# Mutating a minibinder against a Bacillota adenylate cyclase

The target was an adenylate cyclase from unclassified Bacillota, possibly a single domain of it: MKENLEIELKCLLTHDQFECLLQKMNFSMPKIQVNTYYDTPFHDLQKRHWMCRIREVKNKYEFTLKTPGDGGLNEFECSLDEHNIHDPMILDLFAHSNIFPPLEPLGKTTTHRRKFVDEFGEWCLDFNEFDGFSDFEVEYELFEYLPEAQQRFTEVLKSCDVEYKQAKTKFERMLTYKKKIVD

The starting binder had 63 residues: MFRELDEPERELYEAYVEAYKDFLRVFPGKFNDPELARVRRARLAALFEAFMALLEEERRRRR

This is the structural model for those sequences.
Amino acid sequence: MKENLEIELKCLLTHDQFECLLQKMNFSMPKIQVNTYYDTPFHDLQKRHWMCRIREVKNKYEFTLKTPGDGGLNEFECSLDEHNIHDPMILDLFAHSNIFPPLEPLGKTTTHRRKFVDEFGEWCLDFNEFDGFSDFEVEYELFEYLPEAQQRFTEVLKSCDVEYKQAKTKFERMLTYKKKIVD
Amino acid sequence: MFRELDEPERELYEAYVEAYKDFLRVFPGKFNDPELARVRRARLAALFEAFMALLEEERRRRR
């Protein structure tokens, strides 16, 4: 299990802005990521501002848990042999925090992700599908924090008429969209 | 399936949670020994599987 500090810039896009950015760099062909988000029936994770998910890409599975930390966000990751939120490693992790199974899916998202790596980090150009909704997003996952990398992000966005506003997470957006369906 | 537990199911869940807590009191913490860590994880999984079997039995009786 890995613990990492994530340095990521992200911004939502209109469809036209997405198409513009797609032409600015030599992005890969899209790969499909399916994310399933989980919580207990009592929303124990949401109450603590925690998020966990299992991400599938081509039959490879990765569990991610994000928790609030000092000055940032702690991220715990591990590979799974199959899509199983009740894997013994996950059960053990949650037991130490008094979060007890079963966990159940809150929702799925499907992301069509294109990648481009430059000297400062990895660009991700995403088309995201939620139940009844979709959006477009660009992310820049930095190798390390450098002011030059943030300046490049802003300048590339500006070249496609994008005003940089830090986007909410895919999980937060999924929950927002689910509320709109109920309404 | 776990989103909504009725009162008998919640009582079963609460008993299961107490069993998890009791197990962790006897078999606590992080171990440097990978084999002990594996055994503890296997026992936690077995407890979960027992709860699921009991929950399914309770639901079957009430259909």

The target site included a hydrophobic loop patch (Phe42, Phe100, Pro101, Pro102), a helical stretch from Pro88 to His96 containing the acidic Asp92, and Glu104 on a strand. The binder's first helix lay mainly against the loop patch, while its second reached from Asp92 to Pro102.

All structures and binding outcomes here were computed, and none was checked by experiment. Each trial was built on, and compared with, the best design so far, called the reference.

## Trial 1: L5W

With L5W, computed binding went down. Binder Leu5 sat in a loop without a consistent target contact. The variant could not be placed reliably on the target, so the cost of the bulkier tryptophan went unexplained.

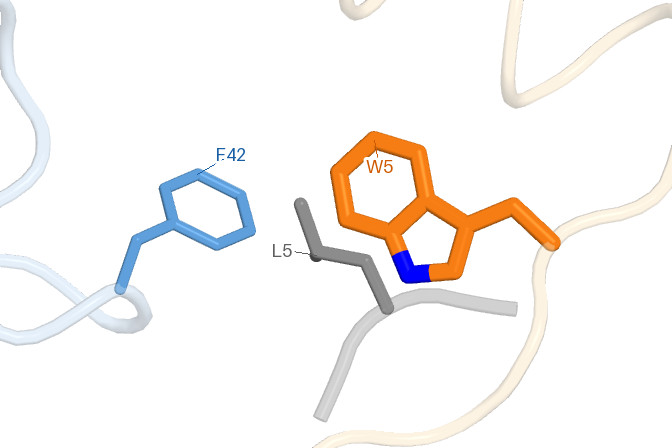
L5W overlaid on the reference pose near target Phe42, with the old side chain gray, the new one orange and target residues blue. Here and below, any dashes link polar atoms that lie close in one sampled model; the description keeps to bonds found in a majority of the models.

## Trial 2: Y13R

The Y13R variant was predicted to bind worse. In the binder's first helix, Tyr13 had rested against target Phe42. Losing that aromatic pairing may have hurt in this background, though the arginine's placement was uncertain.

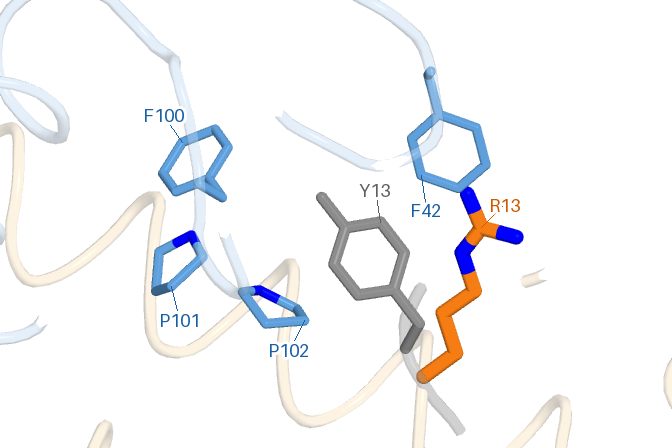
Y13R overlaid on the reference pose, with target Phe42, Phe100, Pro101 and Pro102.

## Trial 3: K30Y

K30Y lowered computed binding. The binder's loop residue Lys30 had only grazed target His96, and the tyrosine variant gave no dependable complex, so the contacts offered no explanation.

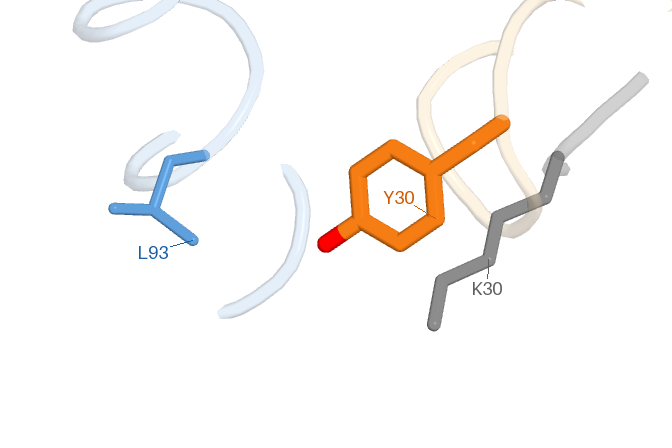
K30Y overlaid on the reference pose, with target Leu93.

## Trial 4: Y13R and K21R

Combining Y13R with K21R sent computed binding down. Binder Tyr13 and Lys21 had leaned on target Phe42 and Phe100, respectively. K21R preserved the positive charge, but without a trustworthy pose or a separate trial, its own effect stayed unknown.

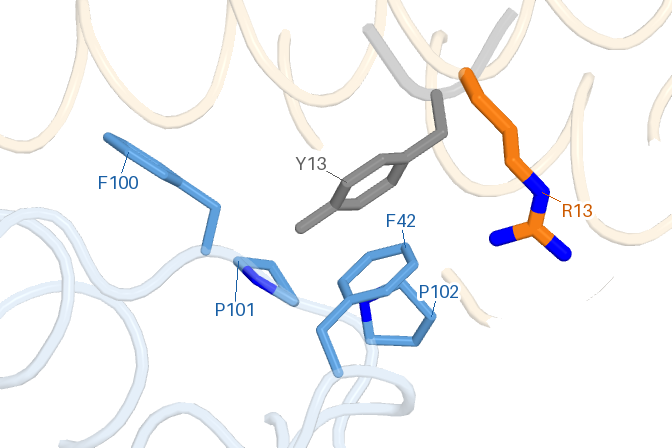
Y13R from the double mutant, laid onto the reference pose beside target Phe42, Phe100, Pro101 and Pro102.

## Trial 5: K30R and L44A

Predicted binding was worse with K30R and L44A. Binder Lys30 had skimmed target His96, while Leu44 in the second helix lay against target Asp92. Alanine may have been too short to cover that surface, but the variant's pose was unresolved and neither mutation was isolated.

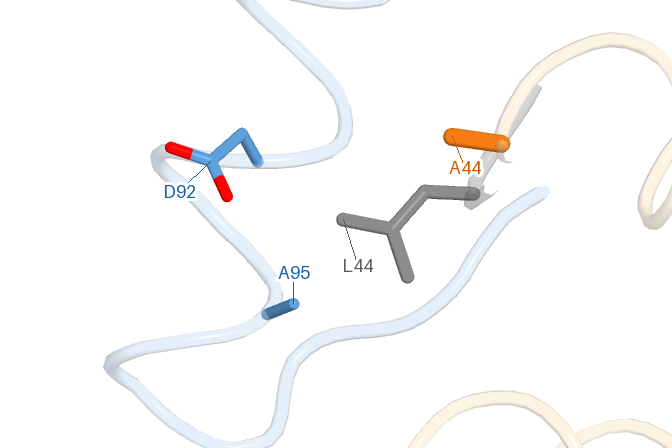
L44A with target Asp92 and Ala95.

## Trial 6: Y13E and L24F

Y13E with L24F reduced computed binding. Binder Tyr13 had contacted target Phe42, and Leu24 had met target Ala95. A carboxylate beside a hydrophobic patch or crowding by the larger ring could have been responsible, but no reliable model distinguished them.

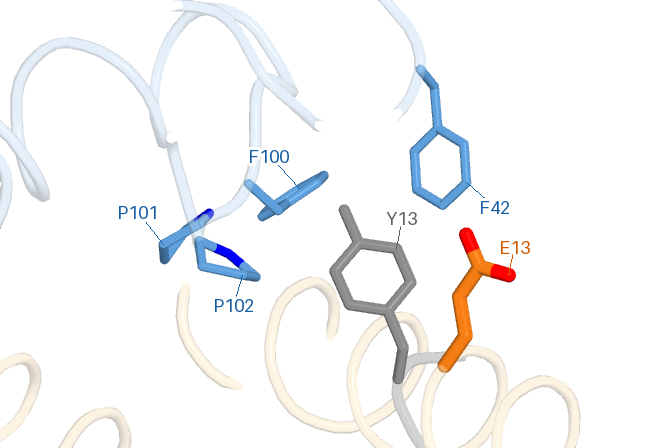
Y13E overlaid on the reference pose, with target Phe42, Phe100, Pro101 and Pro102.

## Trial 7: L5I and R41L

L5I and R41L left computed binding about the same, so the starting design remained the reference. In the binder's second helix, Arg41 had lain against target Pro88, Met89 and Asp92, forming a salt bridge with the aspartate. Leu41 retained the Pro88 and Asp92 contacts but lost Met89 and the bridge.

Meanwhile, Ile5 reached target Phe42, binder Leu44 picked up target Leu91, and binder Phe2 traded target Pro102 for His43. The new packing plausibly offset the lost charge pair.

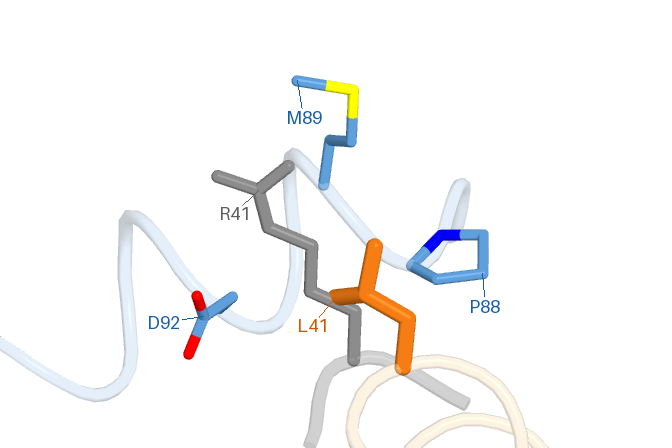
R41L with target Pro88, Met89 and Asp92.

## Trial 8: M1Q and R10L

Computed binding went up with M1Q and R10L, and both were carried forward. At the binder's N-terminus, glutamine brushed target Glu104 just as methionine had. Binder Arg10 had grazed target Phe42, whereas Leu10 made no persistent contact in this model. These contacts did not explain the gain, and neither mutation could be credited alone.

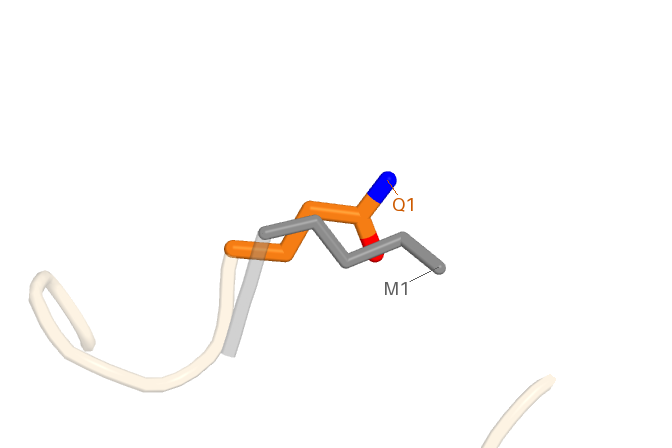
M1Q, with no target residue near enough to draw.

## Trial 9: A45G

A45G made predicted binding worse. Binder Ala45 had nestled against target Pro88, while glycine made only a glancing contact with target Leu91. Neighboring binder Leu44 gained packing against Leu91, evidently too little to compensate. Glycine removes the methyl group and tends to destabilize helices, and either effect could have mattered.

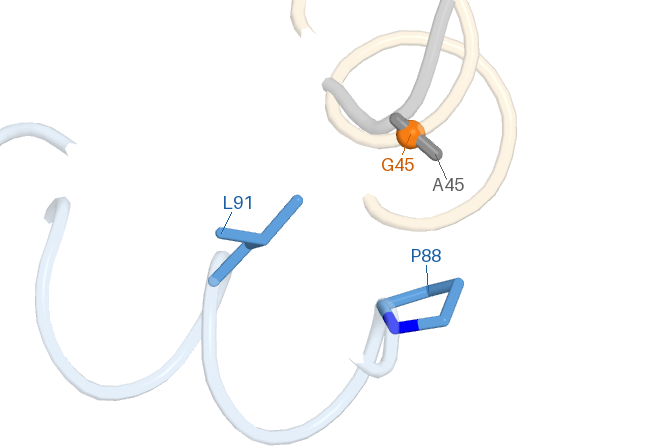
A45G with target Pro88 and Leu91.

## Trial 10: Y13R and K30Y

Together, Y13R and K30Y drove computed binding sharply down. In the reference, binder Tyr13 rested on target Phe42, and Lys30 now lay against target His96. Disturbing both contacts may have compounded the damage, although the variant had no credible pose to inspect.

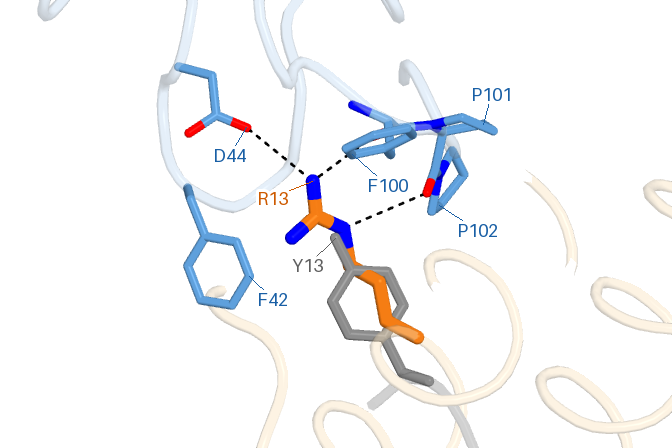
Y13R with target Phe42, Asp44, Phe100, Pro101 and Pro102.

## Trial 11: Y20V

The Y20V variant was predicted to bind better and became the reference. In the binder's first helix, Tyr20 had hydrogen-bonded to the backbone of target Leu91 and touched Ala95, Phe100 and Pro101. Valine kept only Phe100.

Elsewhere, binder Tyr13 gained packing against target Phe100 and a hydrogen bond to its backbone, and binder Arg40 reached target His96, although Phe2 lost target Pro102. The smaller side chain may have let the helix settle more favorably against the loop, outweighing the tyrosine's own contacts.

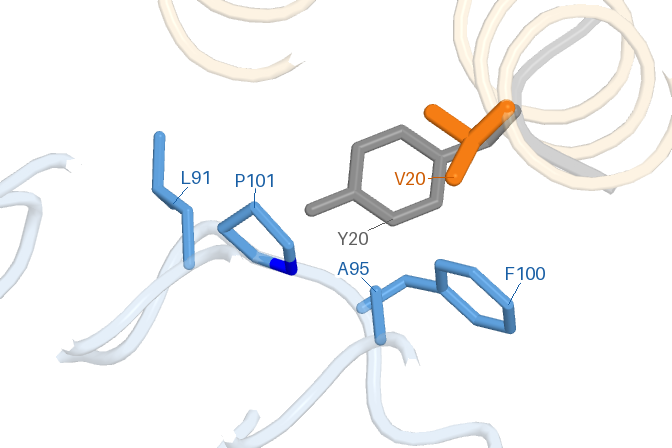
Y20V with target Leu91, Ala95, Phe100 and Pro101.

## Trial 12: Y13R

On this reference, Y13R raised computed binding and was kept. Binder Tyr13 had contacted target Phe42, Phe100 and Pro102 and hydrogen-bonded to the Phe100 backbone. Arg13 stayed against Phe42 and hydrogen-bonded to the backbones of both Phe100 and Pro101. Binder Arg3 also gained contact with target Glu104.

Arginine can lay its long side chain along a ring while donating hydrogen bonds to neighboring carbonyls. Since the same mutation had lowered computed binding in the starting design, the benefit apparently depended on the intervening changes. Repositioning by Y20V was a plausible cause, though M1Q and R10L could have contributed.

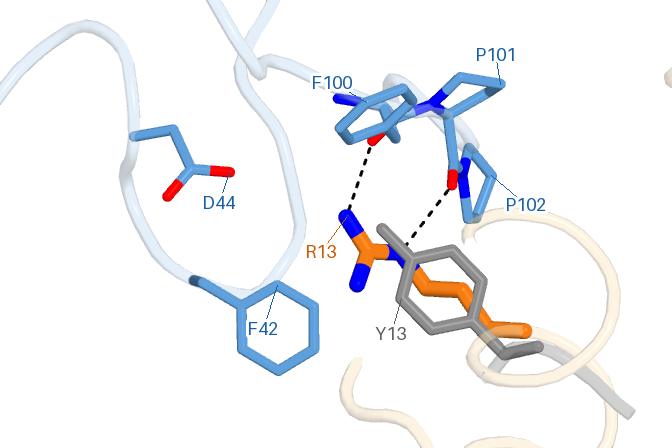
Y13R among target Phe42, Asp44, Phe100, Pro101 and Pro102.

## Trial 13: K30Y and M52E

Computed binding fell steeply with K30Y and M52E. Neither binder position, in the loop or the second helix, held a stable target contact before or after. However, binder Arg3 lost its packing against target Glu104, as did Arg40 against target Asp92. This suggested an indirect effect on the binder's shape or placement, which could not be assigned to either mutation.

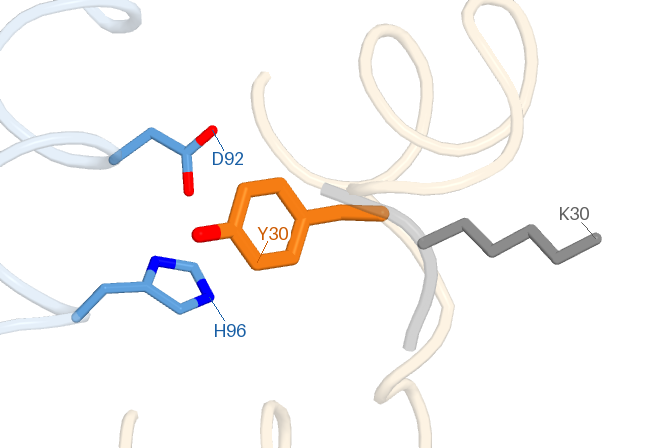
K30Y with target Asp92 and His96.

## Trial 14: V17Q and L44K

The variant with V17Q and L44K was predicted to bind far worse. Binder Val17 had sat against target Phe100, and Leu44 against target Asp92. Lysine might seem a natural partner for that aspartate, but no convincing complex emerged. Putting polar groups into nonpolar packing positions was a likely cost, with each mutation's share unknown.

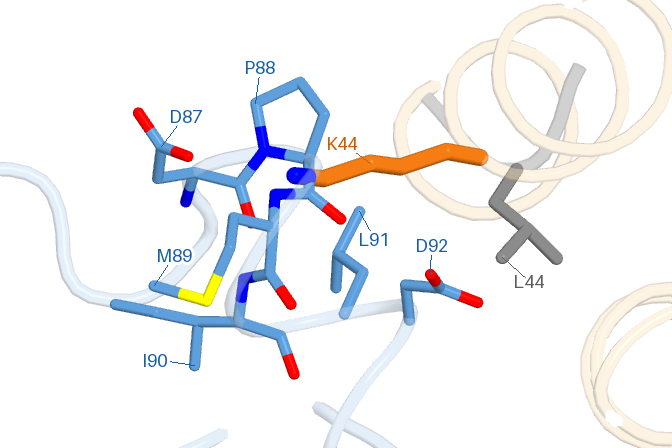
L44K overlaid on the reference pose, with target Asp87 through Asp92.

## Trial 15: Q1E and R41D

Q1E with R41D caused a large drop in computed binding. Binder Gln1 had scarcely reached target Pro105, whereas Arg41 contacted target Pro88 and Met89 and formed a salt bridge with Asp92. Leucine had been tolerated at position 41 alongside L5I, so repulsion from Asp92 seemed a likelier cause than losing the bridge alone. The pose was uncertain, however, and Q1E could have contributed.

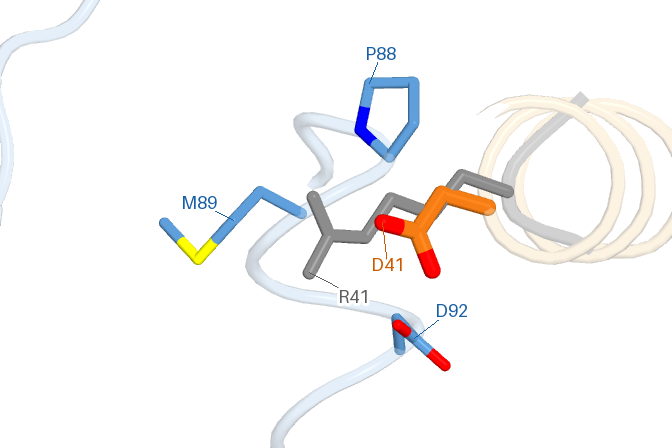
R41D overlaid on the reference pose, with target Pro88, Met89 and Asp92.

## The final design

The best design came from trial 12, carried M1Q, R10L, Y13R and Y20V, and was predicted to bind far better than the start, with a confidently modeled interface.

Its sequence was: QFRELDEPELELREAYVEAVKDFLRVFPGKFNDPELARVRRARLAALFEAFMALLEEERRRRR

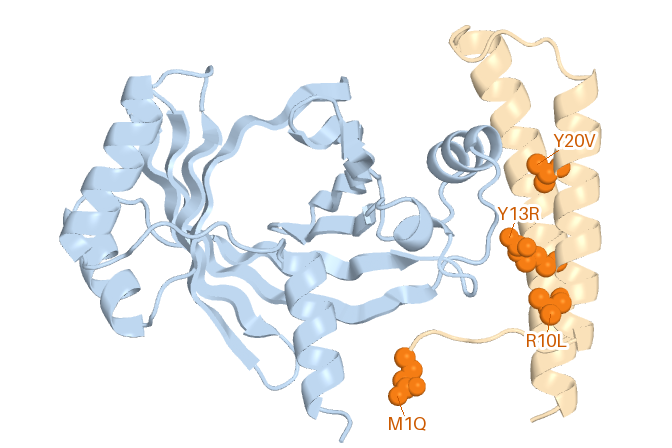
The final complex, with the target pale blue, the binder pale orange and side chains that differ from the start as orange spheres.

## What this target wants from a binder

Along the binder's first helix, the predictions favored nonpolar coverage of the target's loop patch: Leu10 on Phe42, Tyr16 on Pro101, and Val17, Val20 and the chain of Lys21 on Phe100. Position 20 favored compact valine over tyrosine. Position 13 favored arginine bonding to the target backbone, but only in the background containing Gln1, Leu10 and Val20.

Along the second helix, the favored design paired Arg40 and Arg41 with target Asp92, supported by hydrophobic Leu44 and by a small Ala45 against target Pro88. Aromatic side chains completed the interface: binder Phe48 met target His86, Leu91 and Pro101, Phe51 met Pro102, and the loop's Phe31 met His96.

The predictions disfavored tryptophan at binder position 5, tyrosine at 30 and glycine at 45. On the weaker evidence of paired mutations, they also argued against acids at 13, 41 and 52, glutamine at 17, and alanine or lysine at 44.